Changing a minibinder against an AraC family regulator

The target was an AraC family transcriptional regulator from Enterobacteriaceae, possibly a single domain of it.

Target sequence: MLKEINDNKLTTNFIRIKRITLNAFTIMHTDNCFITLKNERDCITCTKDNFLFLEKNMTFSCEIVKVNEKLPPFSIVSFDRKSQILLKDILKEIYPLFMGGCDIQREKIITENSIAPQYQLFELITRTNDLKLKVIKSAYLIATMKNHAKIISSLYASCGITFTDKVKNELRKDLSKNWKISMIADKFNISEVSVRKRLSSEKTSFSQLLLQARMDRALQLILDNELPLSSVSESIGISSMPYFIRVFKYFFGITPKQFSIYFRE

Starting binder sequence: DEEEWRIFERGLRRFIRFVRRLRRRFRRSDISKKEKEEAFNKAFRESALLHARELLEYGKNGDFRFDFDDDDDRRRRRRR

Here is the predicted structure of the unmutated complex.
């Protein structure tokens, strides 16, 4: 439960955020928190000192309780598209799908307790700037996991490119633009009806994707903490600051300020 | 930085060779398909942990000093 901030020194240890969608396969470690993730099918709670492996394009809500209110709740590692594919290719060499009998069921949220060598390797990965080296270290980390087969299956799925991904990539080129579905239809040389049908089969819509892409960009810019909120708002096509705050709160369930304070280093 | 690359890449090559040898051994065994999967996954994970510890010894000390030679006794015959 969020506590009201008093005298500028108090921060809450609890936050609830809706509609988080990951744009890349993501590794999280619960350094300083308890976290509950909920999507349409699953509700998973992790205590402190656990790894979570999160599939690309999964949308979830989360509730986070900090152990130490003054420290960030968790650490993450994610991969750009090239690095994600390289990671998959290395893991294919290491773990060749064990064709003789591995029937991997695909879970989108995979958790397990961390042990000292795994956490130490994860820390090394977070400090690695060279992308190829980061990938090799991450391949080792995944290989050490009890659930390595499930994690690899989720990574393979994360390497796929859906029509939704293609539309999001176009929108991200300029999120401040007054996008119309006809612009997407023209880009892909198909009808508006076909755009709606393809997005619907992937359980989304053009208006939902545009809002999601804009809100995700706003969230990232707030975490970067380099722009005033008015600049963040303009970058995503919202000229009214009060309107931006209302839309952000509607979408995520918290205000931009609440989000910034909770995740502030 | 380039030396860190070389050591991690060498370590990865050794690990891949070990896993290929392990896979061949379990393919030839006379146990059930399910038992083969379980045994392979256990050995794979244990080997990955061993190699991860070796990599961490290097990173923790601030230079790359892997002692792959101690791990080579049973693998000497795998040389090309």
């Amino acid at each position: 439960m969020l506590k009201e901030i008093n005298d500028n020194k108090l921060t809450t240890n609890f936050i609830r955020i809706k509609r988080i969608t990951l744009n890349a396969f993501t590794i999280m470690h619960t350094d300083n928190c308890f976290i509950t993730l909920k999507n349409e099918r699953d509700c998973i709670t992790c205590t402190k000192d656990n790894f979570l492996f999160l599939e690309k394009n999964m949308t979830f809500s989360c509730e986070i309780v900090k152990v130490n209110e003054k420290l960030p709740p968790f650490s993450i590692v994610s991969f750009d598209r090239k690095s994600q594919i390289l990671l998959k290719d290395i893991l294919k060499e290491i773990y060749p799908l064990f064709m003789g009998g591995c029937d991997i069921q695909r879970e989108k949220i995979i958790t397990e307790n961390s042990i000292a060598p795994q956490y130490q390797l994860f820390e090394l990965i977070t400090r690695t700037n060279d992308l190829k080296l980061k990938v090799i270290k991450s391949a080792y980390l995944i290989a050490t996991m009890k659930n390595h087969a499930k994690i690899i299956s989720s990574l393979y799925a994360s390497c796929g490119i859906t029509f939704t991904d293609k539309v999001k990539n176009e929108l991200r080129k300029d999120l401040s633009k007054n996008w119309k579905i006809s612009m997407i239809a023209d880009k892909f040389n198909i009808s508006e009806v076909s755009v709606r049908k393809r997005l619907s089969s992937e359980k989304t819509s053009f208006s939902q994707l545009l809002l999601q892409a804009r809100m995700d960009r706003a969230l990232q810019l707030i975490l970067d903490n380099e722009l005033p909120l008015s600049s963040v708002s303009e970058s995503i096509g919202i000229s009214s600051m009060p309107y931006f705050i209302r839309v952000f709160k509607y979408f995520f369930g918290i205000t931009p300020k609440q989000f910034s304070i909770y995740f502030r280093e | 930085d380039e030396e860190e690359w070389r050591i991690f890449e060498r370590g990865l090559r050794r690990f891949i060779r070990f896993v290929r040898r392990l896979r061949r051994r379990f393919r030839r065994s006379d146990i059930s398909k399910k038992e083969k999967e379980e045994a392979f996954n256990k050995a794979f994970r244990e080997s990955a942990l061993l190699h991860a510890r070796e990599l961490l010894e290097y990173g923790k000390n601030g230079d790359f000093r892997f002692d792959f030679d101690d791990d080579d006794d049973r693998r000497r015959r795998r040389r090309r």

All structures and binding effects described here were computed, and none was measured.

The first mutant was A52V, in the binder's second helix, where the alanine only grazed the target's L121 and T144. It scored above the starting design and became the working design. The valine settled against both residues and target Y140, and binder F8 also reached Y140. The larger hydrophobic side chain probably filled space that alanine had left empty.

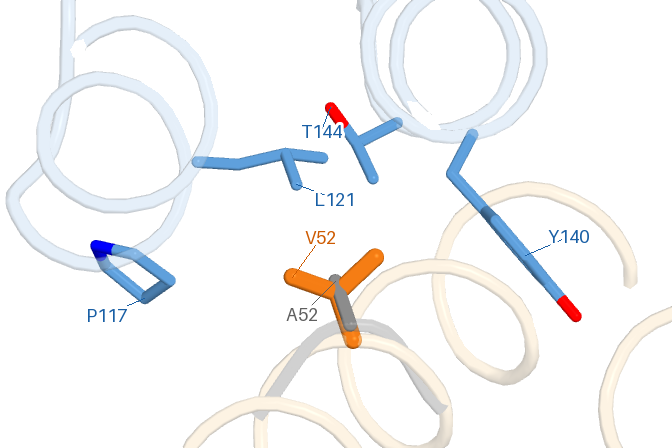
A52V beside target P117, L121, Y140 and T144, with the old side chain gray, the new one orange and target residues blue. Throughout, dashed lines are the polar contacts of just the one model drawn; the discussion ignores those that don't recur across predictions.

Next came W5K+L49I. In the first helix, W5 lay against the target's K132, L133 and I136, while L49 in the second touched target I115 and T144. The pair was predicted to improve binding and was carried forward. K5 still touched K132 and formed a salt bridge with target D130, binder E9 gained one with K132, and I49 kept only T144. Charge pairing may suit this patch better than a bulky ring, though neither change was tested alone.

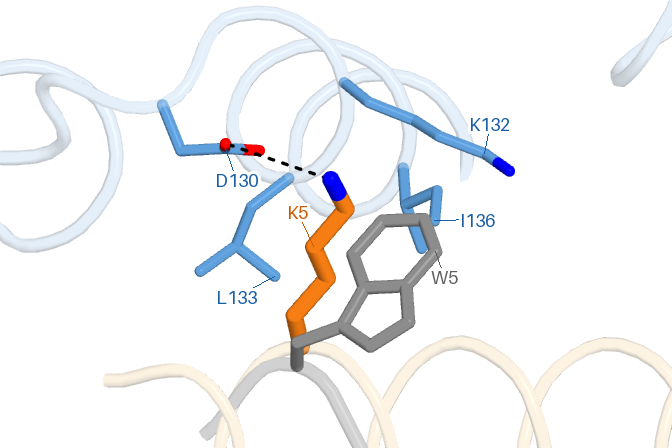
W5K with target D130, K132, L133 and I136.

F44H replaced a second-helix phenylalanine nestled among the target's I94, Y95, A143 and H148. This mutant ranked lower than the working design and was dropped. The histidine hydrogen-bonded to Y95 and the backbone of A143 but lost I94 and H148, and binder N41 lost its hydrogen bond to Y95. The new polar contacts apparently could not make up for the lost hydrophobic packing.

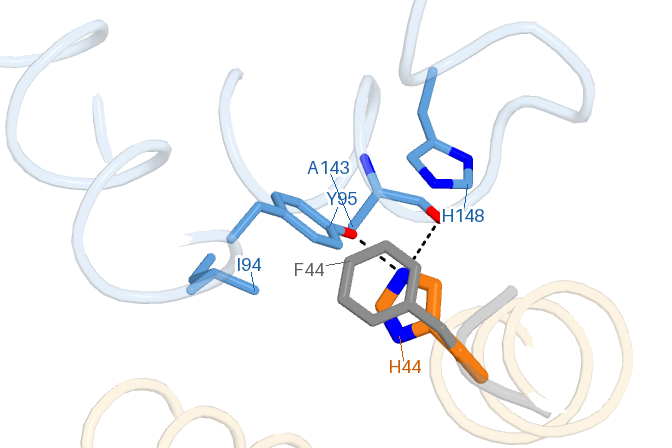
F44H with target I94, Y95, A143 and H148.

D1G altered the binder's N-terminal residue, which had no stable contact with the target. The ranking hardly moved, and the change was not kept. Glycine made no lasting contact either, suggesting that this position contributed little.

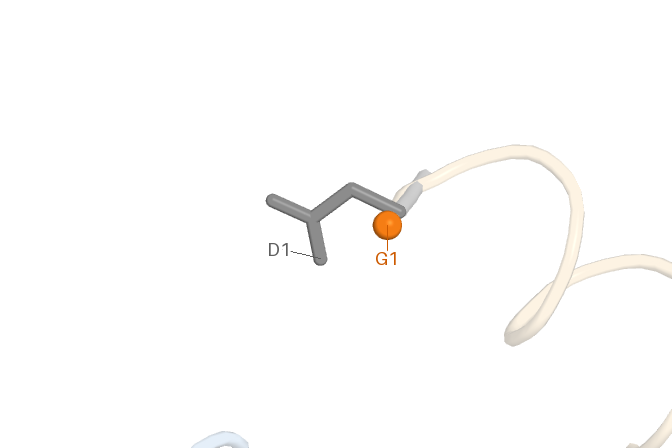
D1G, with no target residue near enough to draw.

E37K+F40Y+N41D+G59L ran along the second helix. E37 brushed target L97, F40 rested on target Y95, P96 and L97, and N41 touched target H148 and hydrogen-bonded to Y95. G59 had no regular partner. The mutant was predicted to bind better and became the working design.

Y40 now leaned only on Y95, and D41 preserved the asparagine's contacts. K37 lightly touched the target's Y95, M99 and A149, L59 just reached target L124, and binder V19 picked up target I94. These modest shifts did not clearly explain the gain, and no single change could be credited.

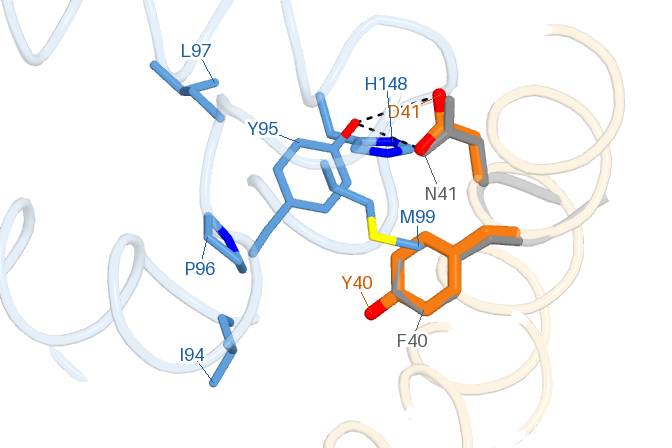
N41D and F40Y with target I94, Y95, P96, L97, M99 and H148.

F44M+R76W changed the phenylalanine seated against target I94, Y95, A143 and H148, along with a third-helix arginine outside the interface. It scored below the working design and was set aside. Methionine held on to I94 and Y95 but not A143 or H148, while W76 remained out of contact. A flexible chain probably filled this site less well than a flat ring, although an effect of R76W could not be excluded.

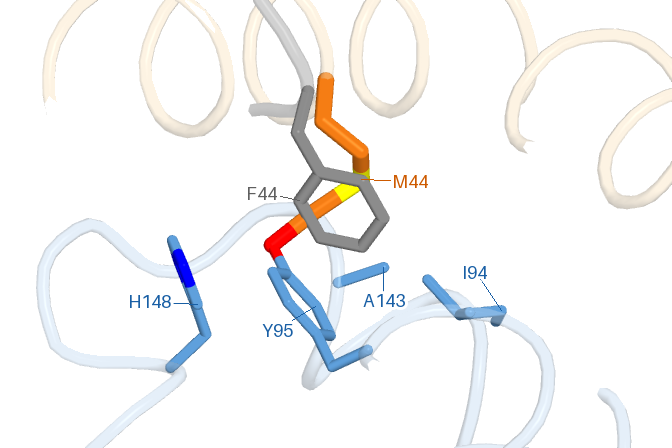
F44M with target I94, Y95, A143 and H148.

E54Q removed the charge from a second-helix residue that did not engage the target. It was predicted to be tolerated, with no clear benefit, so the working design stood. The glutamine found no partner either.

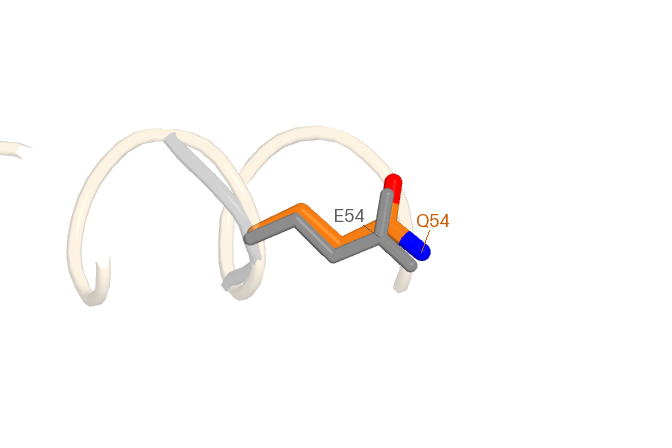
E54Q, with no target residue within drawing range.

In R53K+D70K, the second-helix arginine had rested against target P117, and the third-helix aspartate had no consistent target contact. The mutant scored about level with the working design and was not adopted. K53 still met P117, plausibly because lysine and arginine both offer a long hydrocarbon stem to a proline ring. K70 stayed off the interface.

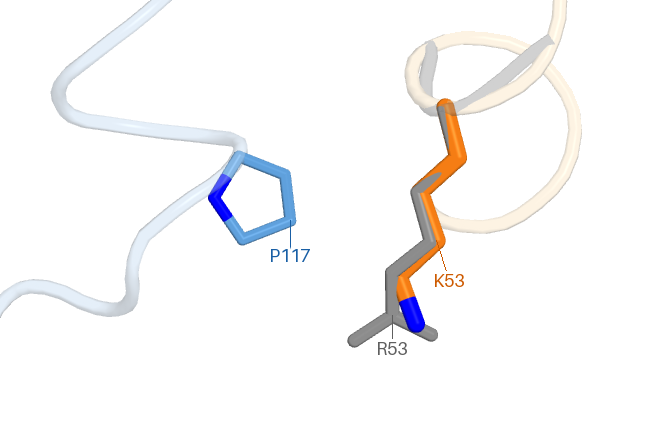
R53K with target P117.

G11A+R53K combined the same change beside target P117 with one at a first-helix glycine whose backbone hydrogen-bonded to target Y140. Predicted binding was essentially unchanged, and neither change was kept. A11 retained that bond, which needs no particular side chain, and K53 retained P117. Binder F8 and L12 lost their contacts with Y140 at no evident net cost.

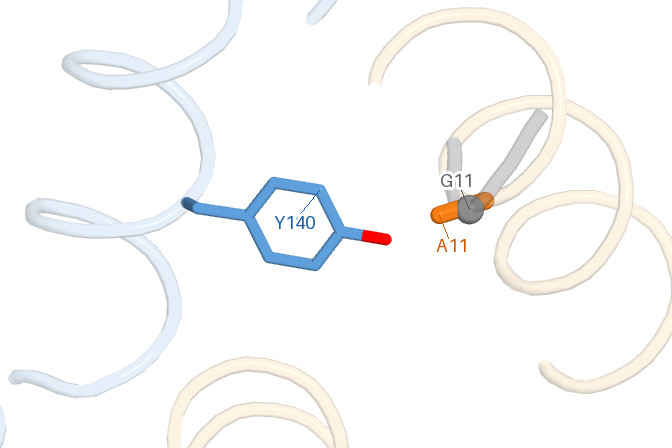
G11A with target Y140.

K5F+F44K+L55V+L56H involved both interface helices. K5 had paired with target D130 and touched K132 beside it, and F44 had occupied its site around target I94 and A143. L55 had lain on target Y140, and L56 on target P117 and Q120. The mutant ranked far lower and was discarded.

F5 lay against the target's K132, L133 and I136, but the salt bridges from binder positions 5 and 9 were gone. K44 kept only target Y95, V55 lost contact, and H56 kept only Q120. Putting a charge in the largely hydrophobic site of F44 was probably costly, but any of these losses could have contributed.

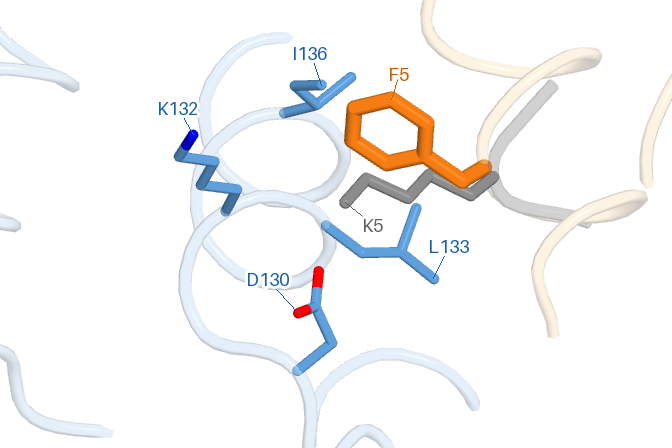
K5F with target D130, K132, L133 and I136.

V19A+D63N shortened a first-helix valine touching target I94 and neutralized a loop aspartate with no target partner. It ranked about the same, leaving the working design in place. Alanine still reached I94 and N63 stayed uninvolved, so the valine's extra bulk seemed dispensable.

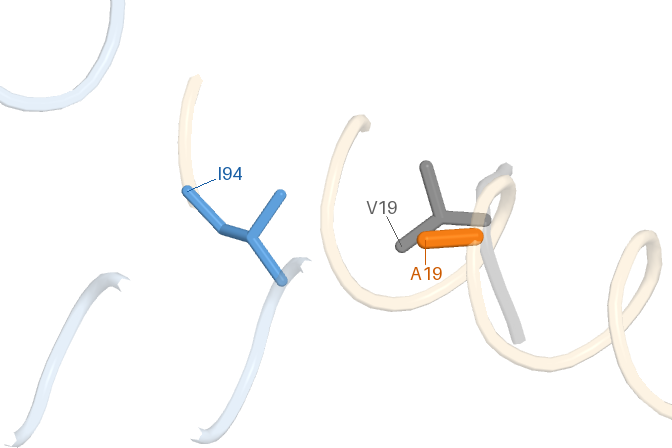
V19A with target I94.

E4Q+L56Q introduced glutamine at two sites. In the first helix, E4 had touched target L133 and formed a salt bridge with target K137, while L56 had sat against target P117 and Q120. The pair was predicted to impair binding severely and was not kept. Q4 traded the salt bridge for a hydrogen bond, and Q56 traded its packing for a hydrogen bond to the backbone of P117. Such bonds compete with water and may have been poor substitutes, though the cost could not be divided between the changes.

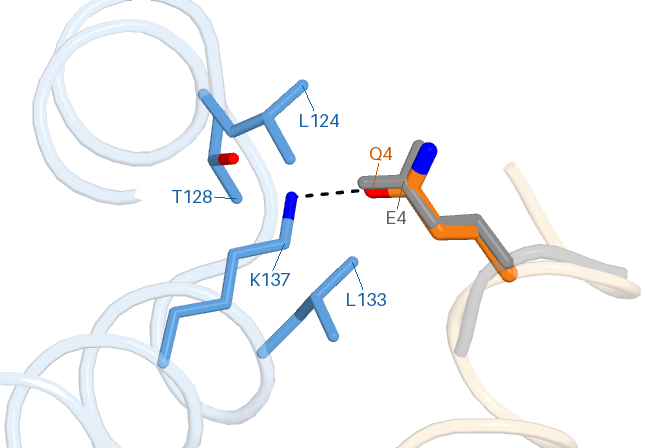
E4Q with target L124, T128, L133 and K137.

K37R+A48M changed a lysine that skimmed the target's Y95, M99 and A149, and a second-helix alanine tucked against target A143 and T144. This mutant was predicted to bind worse and was dropped. R37 only brushed M99. M48 added target Y140 to the alanine's contacts, and binder F8 and L12 made new contacts with that tyrosine, but binder G11 and F15 lost theirs and V52 came away from T144. The longer side chain may have crowded an already snug region.

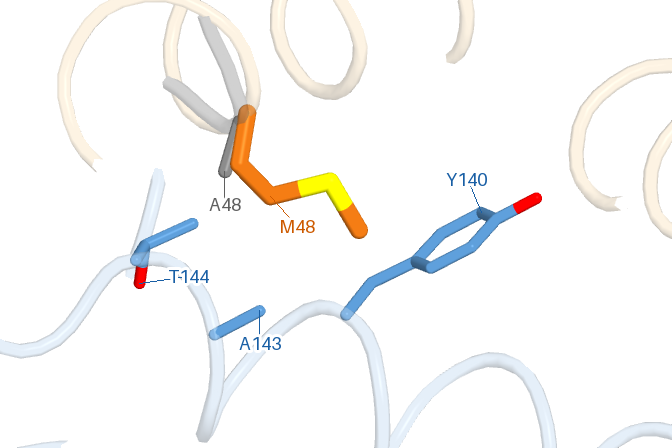
A48M with target Y140, A143 and T144.

E9A+A48I replaced the glutamate paired with target K132 and, again, the alanine against target A143 and T144. It scored far below the working design, which was retained. A9 lost the salt bridge and merely grazed target I136. Like methionine, I48 reached target Y140 while binder F15 lost touch with it. That repetition suggested too much bulk at position 48, possibly compounded by the missing charge pair.

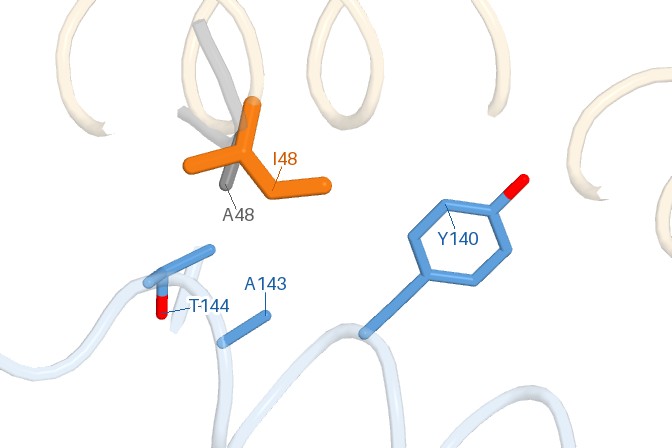
A48I with target Y140, A143 and T144.

E4D+R20H+R23K+R45G altered four charged residues. E4 had engaged target L133 and K137, R20 had faintly touched target E93, and R23 had rested on target P96. In the second helix, R45 had stretched along the target's T144, M145 and K146, hydrogen-bonding to the T144 backbone. The combination was predicted to be highly damaging and was rejected.

The binder shifted on the target. D4 paired with K146 instead, positions 20, 23 and 45 had no stable contacts, and binder F8 and L12 slipped off target I136. Glycine removed a well-connected side chain and tends to destabilize helices, making R45G a plausible but unproven contributor.

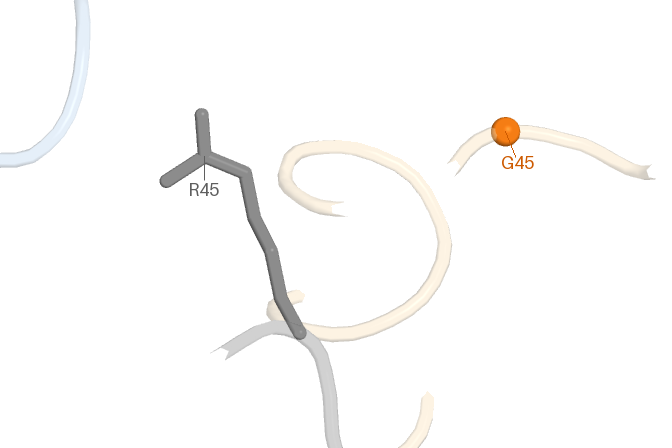
R45G, with the old binder overlaid on the new pose and no target residue near enough to draw.

The best design overall was W5K+E37K+F40Y+N41D+L49I+A52V+G59L. It ranked far higher than the start, and its interface was predicted with confidence.

Final binder sequence: DEEEKRIFERGLRRFIRFVRRLRRRFRRSDISKKEKKEAYDKAFRESAILHVRELLEYLKNGDFRFDFDDDDDRRRRRRR

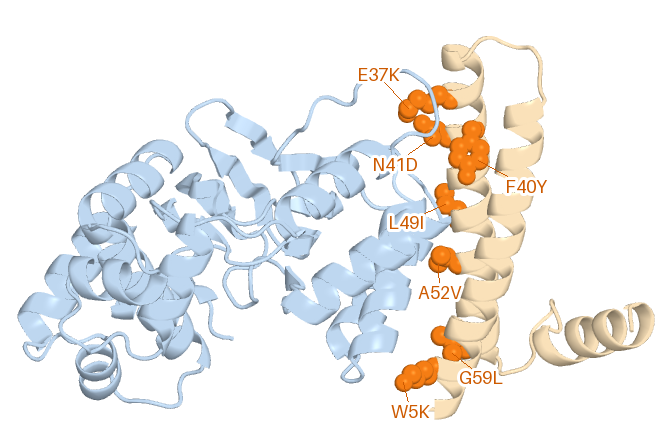
The final complex, with the target pale blue, the binder pale orange and side chains that differ from the start as orange spheres.

For this target, the predictions favored a hydrophobic face spread over two helices. Binder F8, L12 and F15 covered the target's I90, I94, I136 and Y140. The clearest preferences, each tested alone, were valine over alanine at binder position 52, beside target L121 and Y140, and phenylalanine over histidine at 44, beside target I94 and Y95. Combined changes also pointed to a small residue at 48 and leucine at 56.

Around that face, the predictions favored complementary charges, with binder E4, K5 and E9 meeting target K137, D130 and K132, respectively, and a long arginine at 45 reaching the backbone of target T144, though this evidence all came from combined changes. They argued against polar replacements at 44 or 56, extra bulk at 48 and broken salt bridges, and showed little to gain from altering charges away from the interface.